Student: The target is rRNA maturation RNase YbeY from Candidatus Legionella polyplacis.

Target sequence: MKKKYYIDIQYSHKNYIPIKTKTIIFWAKLILKNLIKTAEITIKFVCPNEIIQLNYLYRKKNKITNILSFPSSISTYKKLNYQFLGDIIICTKILKIESKKIDQPFKKYLALMIIHGILHLLGFNHIEKKEKIIMKNLENKLLIKLGFKLK

Starting minibinder: DDEELVAEFSGEIKSGEKIDTEKVLERVEEKARKYKTFLDIYKFLRRVQYLFADLFEENGRDEYVDKIHRLARKGVKKVLRERGYYVVSYDDD

A model of the two together, with the target as the first chain:
Amino acid sequence: MKKKYYIDIQYSHKNYIPIKTKTIIFWAKLILKNLIKTAEITIKFVCPNEIIQLNYLYRKKNKITNILSFPSSISTYKKLNYQFLGDIIICTKILKIESKKIDQPFKKYLALMIIHGILHLLGFNHIEKKEKIIMKNLENKLLIKLGFKLK
Amino acid sequence: DDEELVAEFSGEIKSGEKIDTEKVLERVEEKARKYKTFLDIYKFLRRVQYLFADLFEENGRDEYVDKIHRLARKGVKKVLRERGYYVVSYDDD
């Protein structure tokens, strides 16, 4: 029992999401399997008002955003069967609007945002151009592993 | 105080006694209800799980860690559902 994943999917309201929860769990597990031995994550789908509130409370920004990531401050402990990475907050309504703007299927765009959120929880960033390229390449590789074409 | 909750069970853990799992669940639910946001509830869960793991390891009782972690998670999920969150969990175990 060496690779172990615990995945919580939460919905603040029973919003319509055209993707089954089991598919989101499958994606998250496959993404994590390619990145880390053990993990616990939470993925929460929220409305615009809720993500604005969270952004203000925890980031002091009064702005709407498509995704927030809250990494755990607890370091890996060797006796835990898993490492808690943190929480990913996704605003479904904003993602739908954005997927139309970039002419990408919503399913593919949601998968990309979940990949992006998990990479942020693992400490990847895109401050420098080198880091942006590395993160983008990894996102593309993981999209392919989830069964998506890049273009 | 999350350390205070775990400390309530330190005597049982140190002495090798059976852990009162019903009391653990009750205390986790009670403490989780004091936190306002889902983020703070999950921070509480992670902290409690970490503290229990340390305490069991220090006392050579690592076999209880998975049981206590599941119990703490059960208590937290109950509080989240009472607040109207729809929660679906996957555990690889």

Tutor: Every structure and outcome here is a computational prediction, and none is a laboratory measurement.

Student: The first round changes the binder's Asp93 to Asn. What happens?

Tutor: It is predicted to bind far more weakly. Asp93, the binder's last residue, forms a salt bridge with the target's Lys4, and the Asn variant has no reliable placement on the target. Asn keeps the shape but drops the charge, so the charge probably matters.

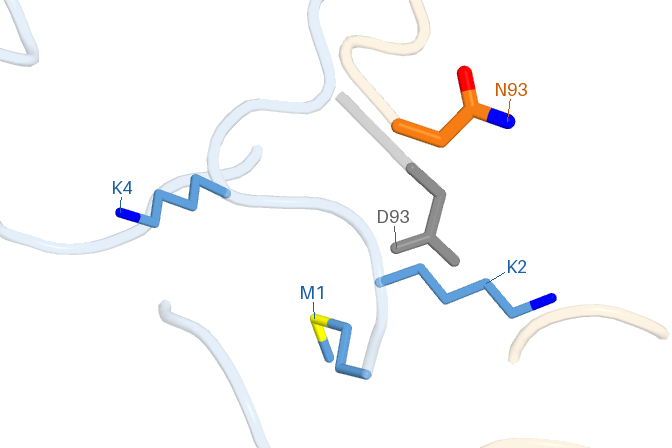
Asp93 to Asn near the target's Met1, Lys2 and Lys4, with the old side chain gray, the new one orange and target residues blue. Only one of the repeated predictions is pictured each time, with dashes for its possible hydrogen bonds; the discussion ignores those that don't recur across predictions.

Student: What about Leu45 to Met, in the binder's third helix?

Tutor: That scores far below the starting design. Leu45 only grazes the target's Glu40, yet with Met the complex becomes uncertain. So faint a contact doesn't explain the drop.

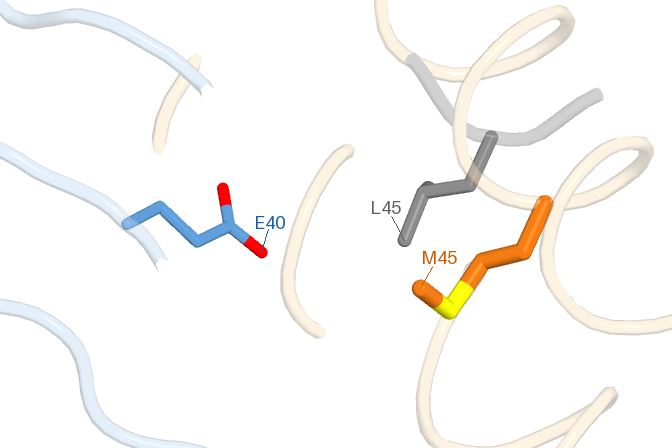
Leu45 to Met beside the target's Glu40.

Student: And Arg73 to Tyr, in the fourth helix?

Tutor: It is predicted to weaken binding greatly. Arg73 lies against the target's Tyr6, forms a salt bridge with Glu40 and hydrogen-bonds to Tyr82. Tyr yields no dependable binding mode, perhaps because a ring can pack but offers Glu40 no positive charge.

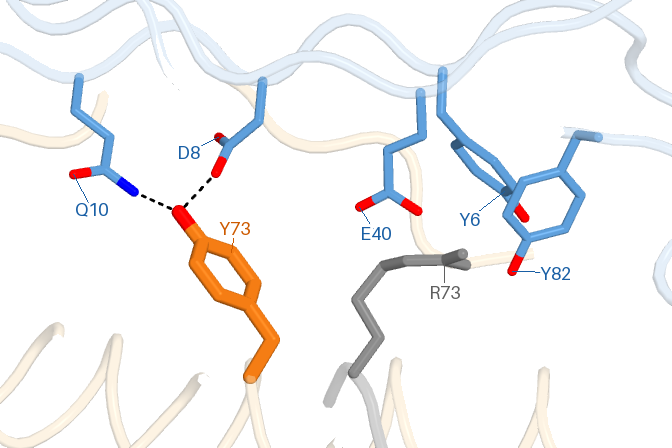
Arg73 to Tyr among the target's Tyr6, Asp8, Gln10, Glu40 and Tyr82.

Student: How do Val87 to Ile and Val88 to Leu fare together?

Tutor: The pair is far inferior by the score, and its position on the target is unsettled. Both valines sit in the binder's strand, which pairs with a target strand. Val87 touches the target's Gln10, while Val88 makes a backbone hydrogen bond with Ile9 and rests on Thr21. Larger side chains might crowd this pairing, but neither change can be singled out.

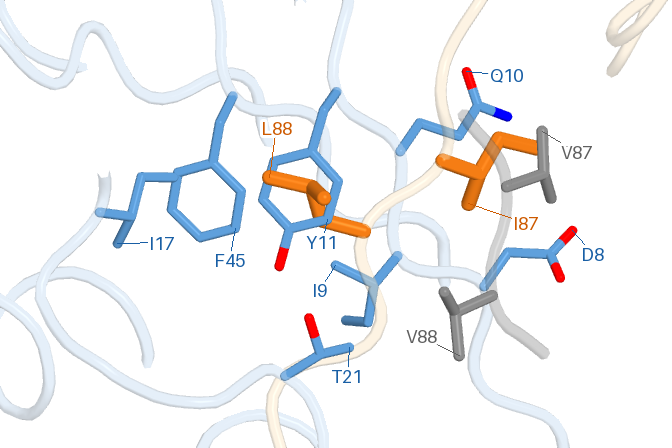
Val87 to Ile and Val88 to Leu, overlaid on the earlier pose, near the target's Ile9, Gln10 and Thr21.

Student: What does Arg73 to Val do?

Tutor: It is predicted to be strongly deleterious, with no trustworthy fit. Val is short and nonpolar, so it could replace neither Arg's salt bridge to the target's Glu40 nor its hydrogen bond to Tyr82.

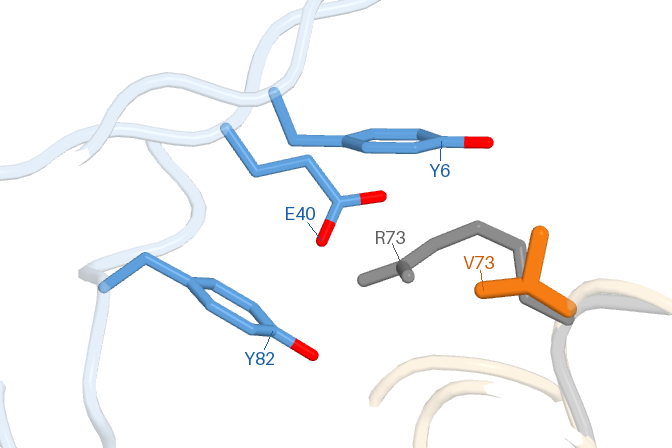
Arg73 to Val, overlaid on the earlier pose, with the target's Tyr6, Glu40 and Tyr82.

Student: Take Glu57 to Tyr along with Val88 to Leu.

Tutor: That variant scores far below the starting design and finds no clear docking position. Glu57, in the third helix, lies against the target's Lys79, where an acid is a natural partner. Leu88 recurs from the earlier pair and may suit the strand poorly, as Leu favors strands less than Val does, but it never appears alone.

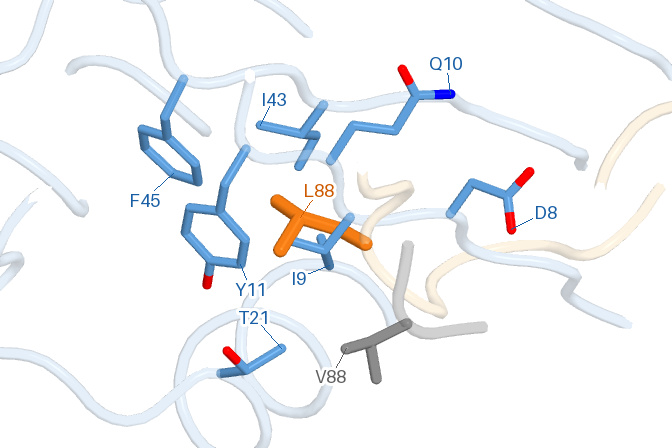
Val88 to Leu, overlaid on the earlier pose, near the target's Ile9, Tyr11 and Thr21.

Student: And Asp62 to Asn with Tyr85 to Arg?

Tutor: Together they are predicted to weaken binding sharply, leaving the arrangement of the complex in doubt. Asp62, in the fourth helix, has no lasting target contact, whereas Tyr85, just before the strand, leans on the target's Ser12 and Lys44. Putting Arg beside a lysine could cause repulsion, though the two changes aren't separated.

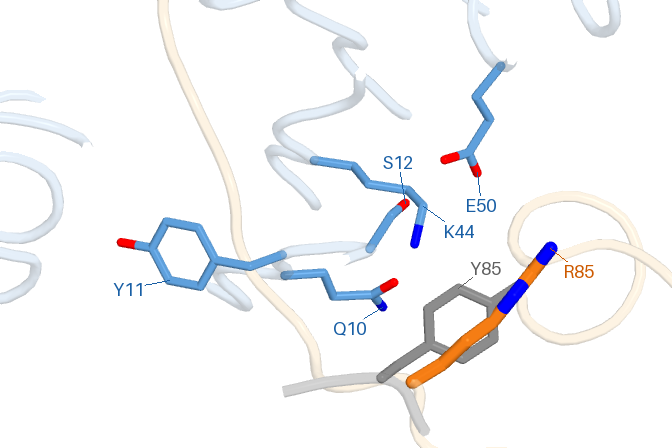
Tyr85 to Arg, overlaid on the earlier pose, near the target's Ser12, Lys44 and Glu50.

Student: What comes of Phe38 to Trp, in the third helix?

Tutor: It is predicted to bind more weakly. Phe38 nestles against the target's Lys44, Leu54 and Ile89, and Trp keeps Lys44 and Ile89 but leaves Leu54. Hydrogen bonds from the binder's Asp66 to the target's Asn81 and from its Lys77 to the target's Tyr6 also disappear. The bigger ring may shift how the binder sits.

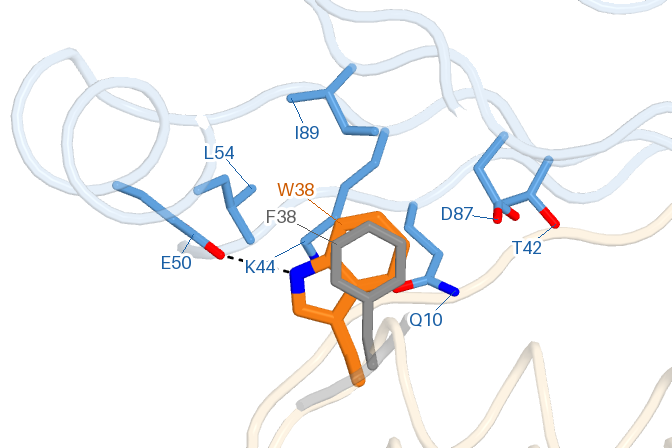
Phe38 to Trp among the target's Lys44, Leu54 and Ile89.

Student: How about Arg73 to Leu?

Tutor: It is far inferior by the score, with no convincing placement. Tyr, Val and Leu differ in size and shape but all fare alike here, which suggests that Arg's charge and long reach toward the target's Glu40 are what count.

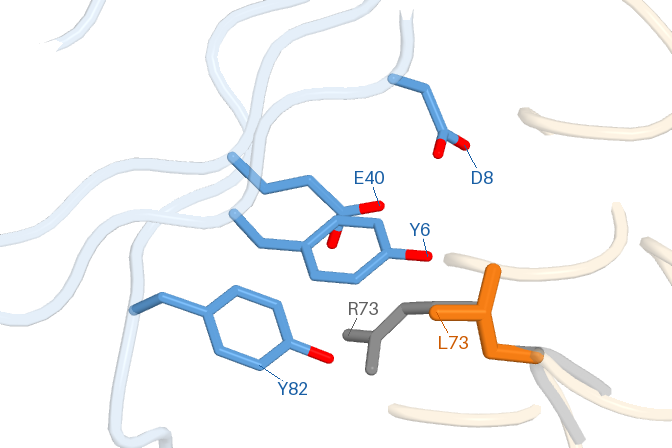
Arg73 to Leu, overlaid on the earlier pose, with the target's Tyr6, Asp8, Glu40 and Tyr82.

Student: What does Tyr42 to Gln do, in the third helix?

Tutor: It is predicted to strengthen binding, and this variant becomes the working design. Tyr42 hydrogen-bonds to the target's Asp8 and Gln10 and presses against Gln10. Gln instead hydrogen-bonds to the target's Thr42 and Asp87, and the binder's Tyr86 gains contact with the target's His13. A slimmer, flexible amide may fit this polar patch more comfortably than a ring.

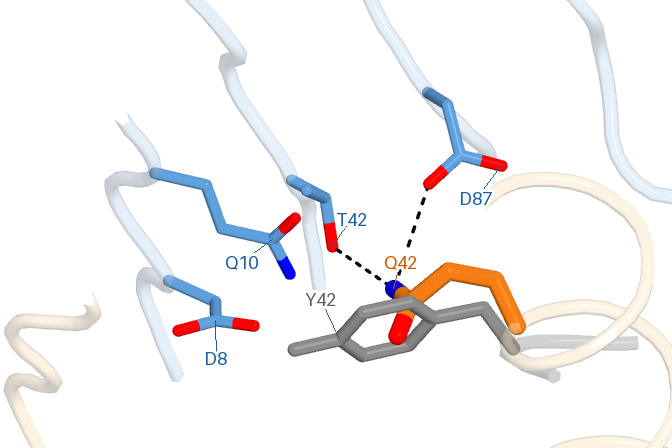
Tyr42 to Gln with the target's Asp8, Gln10, Thr42 and Asp87.

Student: From there, what about Gln42 to Lys?

Tutor: It scores below the working design, so Gln stays. Lys keeps the hydrogen bond to the target's Thr42 and forms a salt bridge with Asp8, but gives up Asp87. The new bridge may not repay that loss and the cost of partly burying a charge.

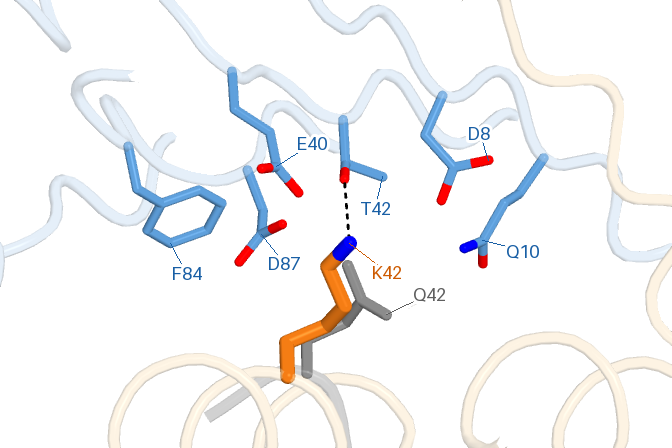
Gln42 to Lys near the target's Asp8, Thr42 and Asp87.

Student: And Gln49 to Met with Val65 to Ile?

Tutor: The pair is predicted to be beneficial, and both changes join the working design. In the third helix, Met49 sits on the target's Phe84 as Gln did, but offers the ring a more nonpolar surface. In the fourth, Ile65 reaches the target's Lys79, where Val had no stable contact. The binder's His69 also gains a hydrogen bond to the target's Glu40 and contact with Phe84. Better nonpolar packing is a plausible reason, though either change could be responsible.

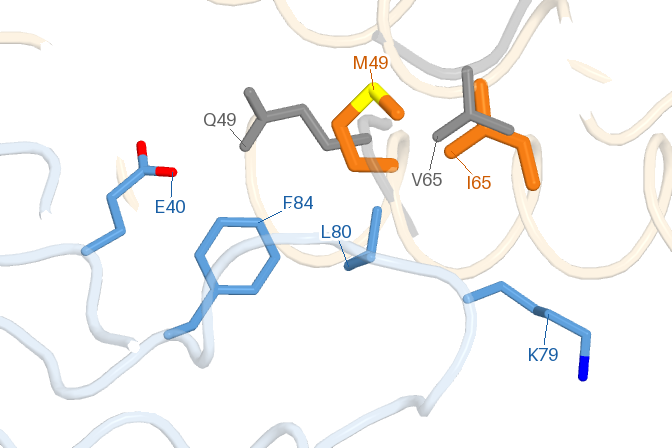
Gln49 to Met and Val65 to Ile with the target's Glu40, Lys79, Leu80 and Phe84.

Student: How do Leu45 to Lys and Glu57 to Asp fare?

Tutor: They are predicted to be about neutral, and neither is kept. Lys45 turns Leu's glancing contact with the target's Glu40 into a salt bridge. Asp57 preserves the salt bridge that Glu now makes with the target's Lys79, and adds packing and a hydrogen bond with Tyr77. But the binder's His69 loses Glu40 and Phe84, and its Lys77 loses the hydrogen bond to Tyr6, so gains and losses may cancel.

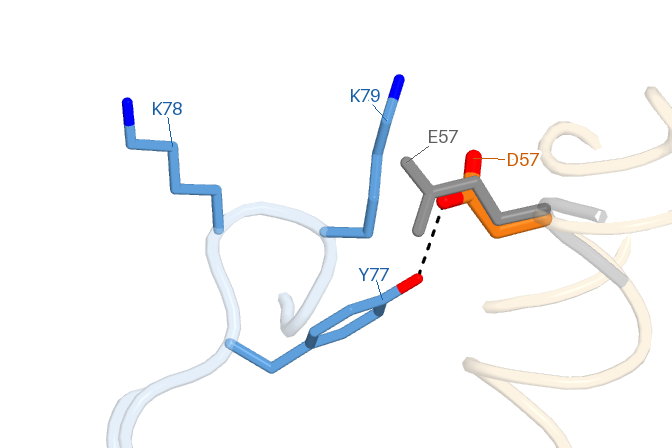
Glu57 to Asp beside the target's Tyr77, Lys78 and Lys79.

Student: What about Phe38 to Asn with Leu80 to Arg?

Tutor: That variant is predicted to bind far more weakly than the working design. Asn38 merely brushes the target's Gln10 and Lys44, abandoning Phe's packing on Leu54 and Ile89. In the fourth helix, Arg80 forms a salt bridge with the target's Asp8, where Leu hardly touched Gln10. The binder's Arg46 and Asp92 pick up contacts, but its Thr37 loses a hydrogen bond to the target's Tyr58, and its Gln42 loses those to Thr42 and Asp87. Uncovering the nonpolar patch seems the likelier cause, though Arg80 may contribute.

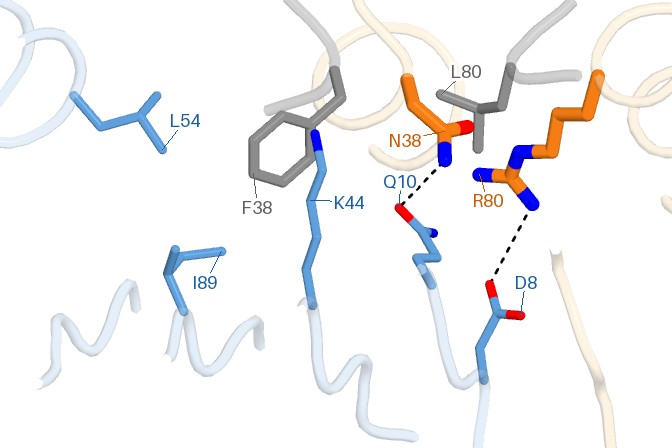
Phe38 to Asn and Leu80 to Arg with the target's Asp8, Gln10, Lys44, Leu54 and Ile89.

Student: And Leu45 to Lys by itself?

Tutor: It scores about level with the working design, which keeps Leu. The salt bridge to the target's Glu40 appears again, while the binder's His69 again loses Glu40 and Phe84, and its Phe38 slips off Leu54. Lys45 may simply displace His69 as a partner for Glu40. Since Lys is tolerated, the earlier drop with Met is unlikely to reflect length alone.

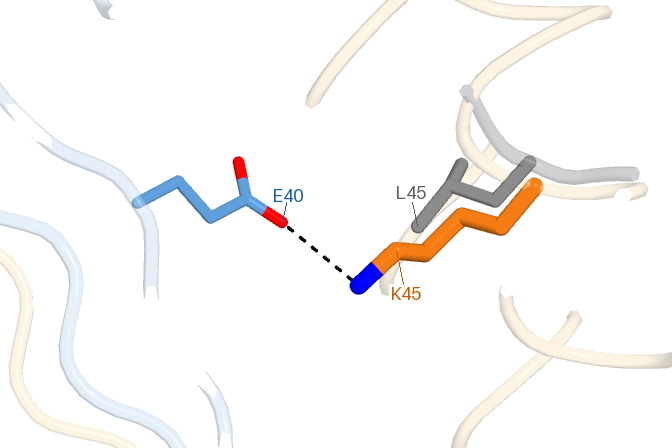
Leu45 to Lys beside the target's Glu40.

Student: What happens with Tyr86 to Ile, in the strand?

Tutor: It is predicted to leave binding essentially unchanged, and it isn't adopted. Ile keeps the backbone hydrogen bond with the target's Tyr11 and the packing on Tyr11 and Lys14, but loses Ser12 and His13. Elsewhere, the binder's Arg46 gains bonds to the target's Glu40 and the Gly86 backbone, while Gln42 loses Asp87 and His69 loses Glu40 and Phe84. Backbone pairing may matter more here than the ring does.

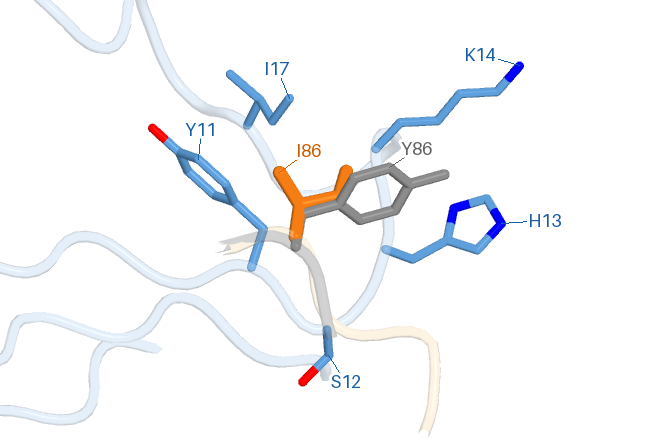
Tyr86 to Ile near the target's Tyr11, Ser12, His13, Lys14 and Ile17.

Student: Which design comes out best overall?

Tutor: The one carrying Tyr42 to Gln, Gln49 to Met and Val65 to Ile. It scores far above the starting design, and its interface is predicted with confidence.

Final sequence: DDEELVAEFSGEIKSGEKIDTEKVLERVEEKARKYKTFLDIQKFLRRVMYLFADLFEENGRDEYIDKIHRLARKGVKKVLRERGYYVVSYDDD

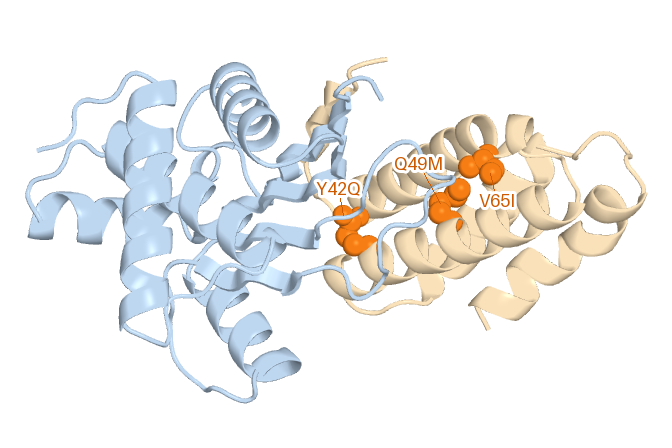
The final complex, with the target pale blue, the binder pale orange and side chains that differ from the start as orange spheres.

Student: So what does this target want from a binder?

Tutor: The predictions favor a strand and tail whose backbone pairs with the target's Tyr5, Ile7, Ile9 and Tyr11, ending in an acidic Asp93 beside the target's Lys4. Binder position 86 accepts Tyr or Ile. Tyr85, Val87 and Val88 are safest left alone, though they change only in pairs.

On the binder's helices, the predictions favor Arg73 against the target's Glu40 and Tyr6, Phe38 on the patch around Leu54 and Ile89, and a neutral Gln42 bonding to Thr42 and Asp87. They also favor the nonpolar pair Met49 and Ile65, facing the target's Phe84 and Lys79.

They argue against uncharged replacements at binder positions 73 and 93, a larger ring or probably a small polar residue at 38, Lys in place of Gln42, and Met at 45. An extra salt bridge is no guarantee either: those from Lys42, Lys45 and Arg80 each come with contacts lost, and none of those variants is predicted to bind more tightly than the design it comes from.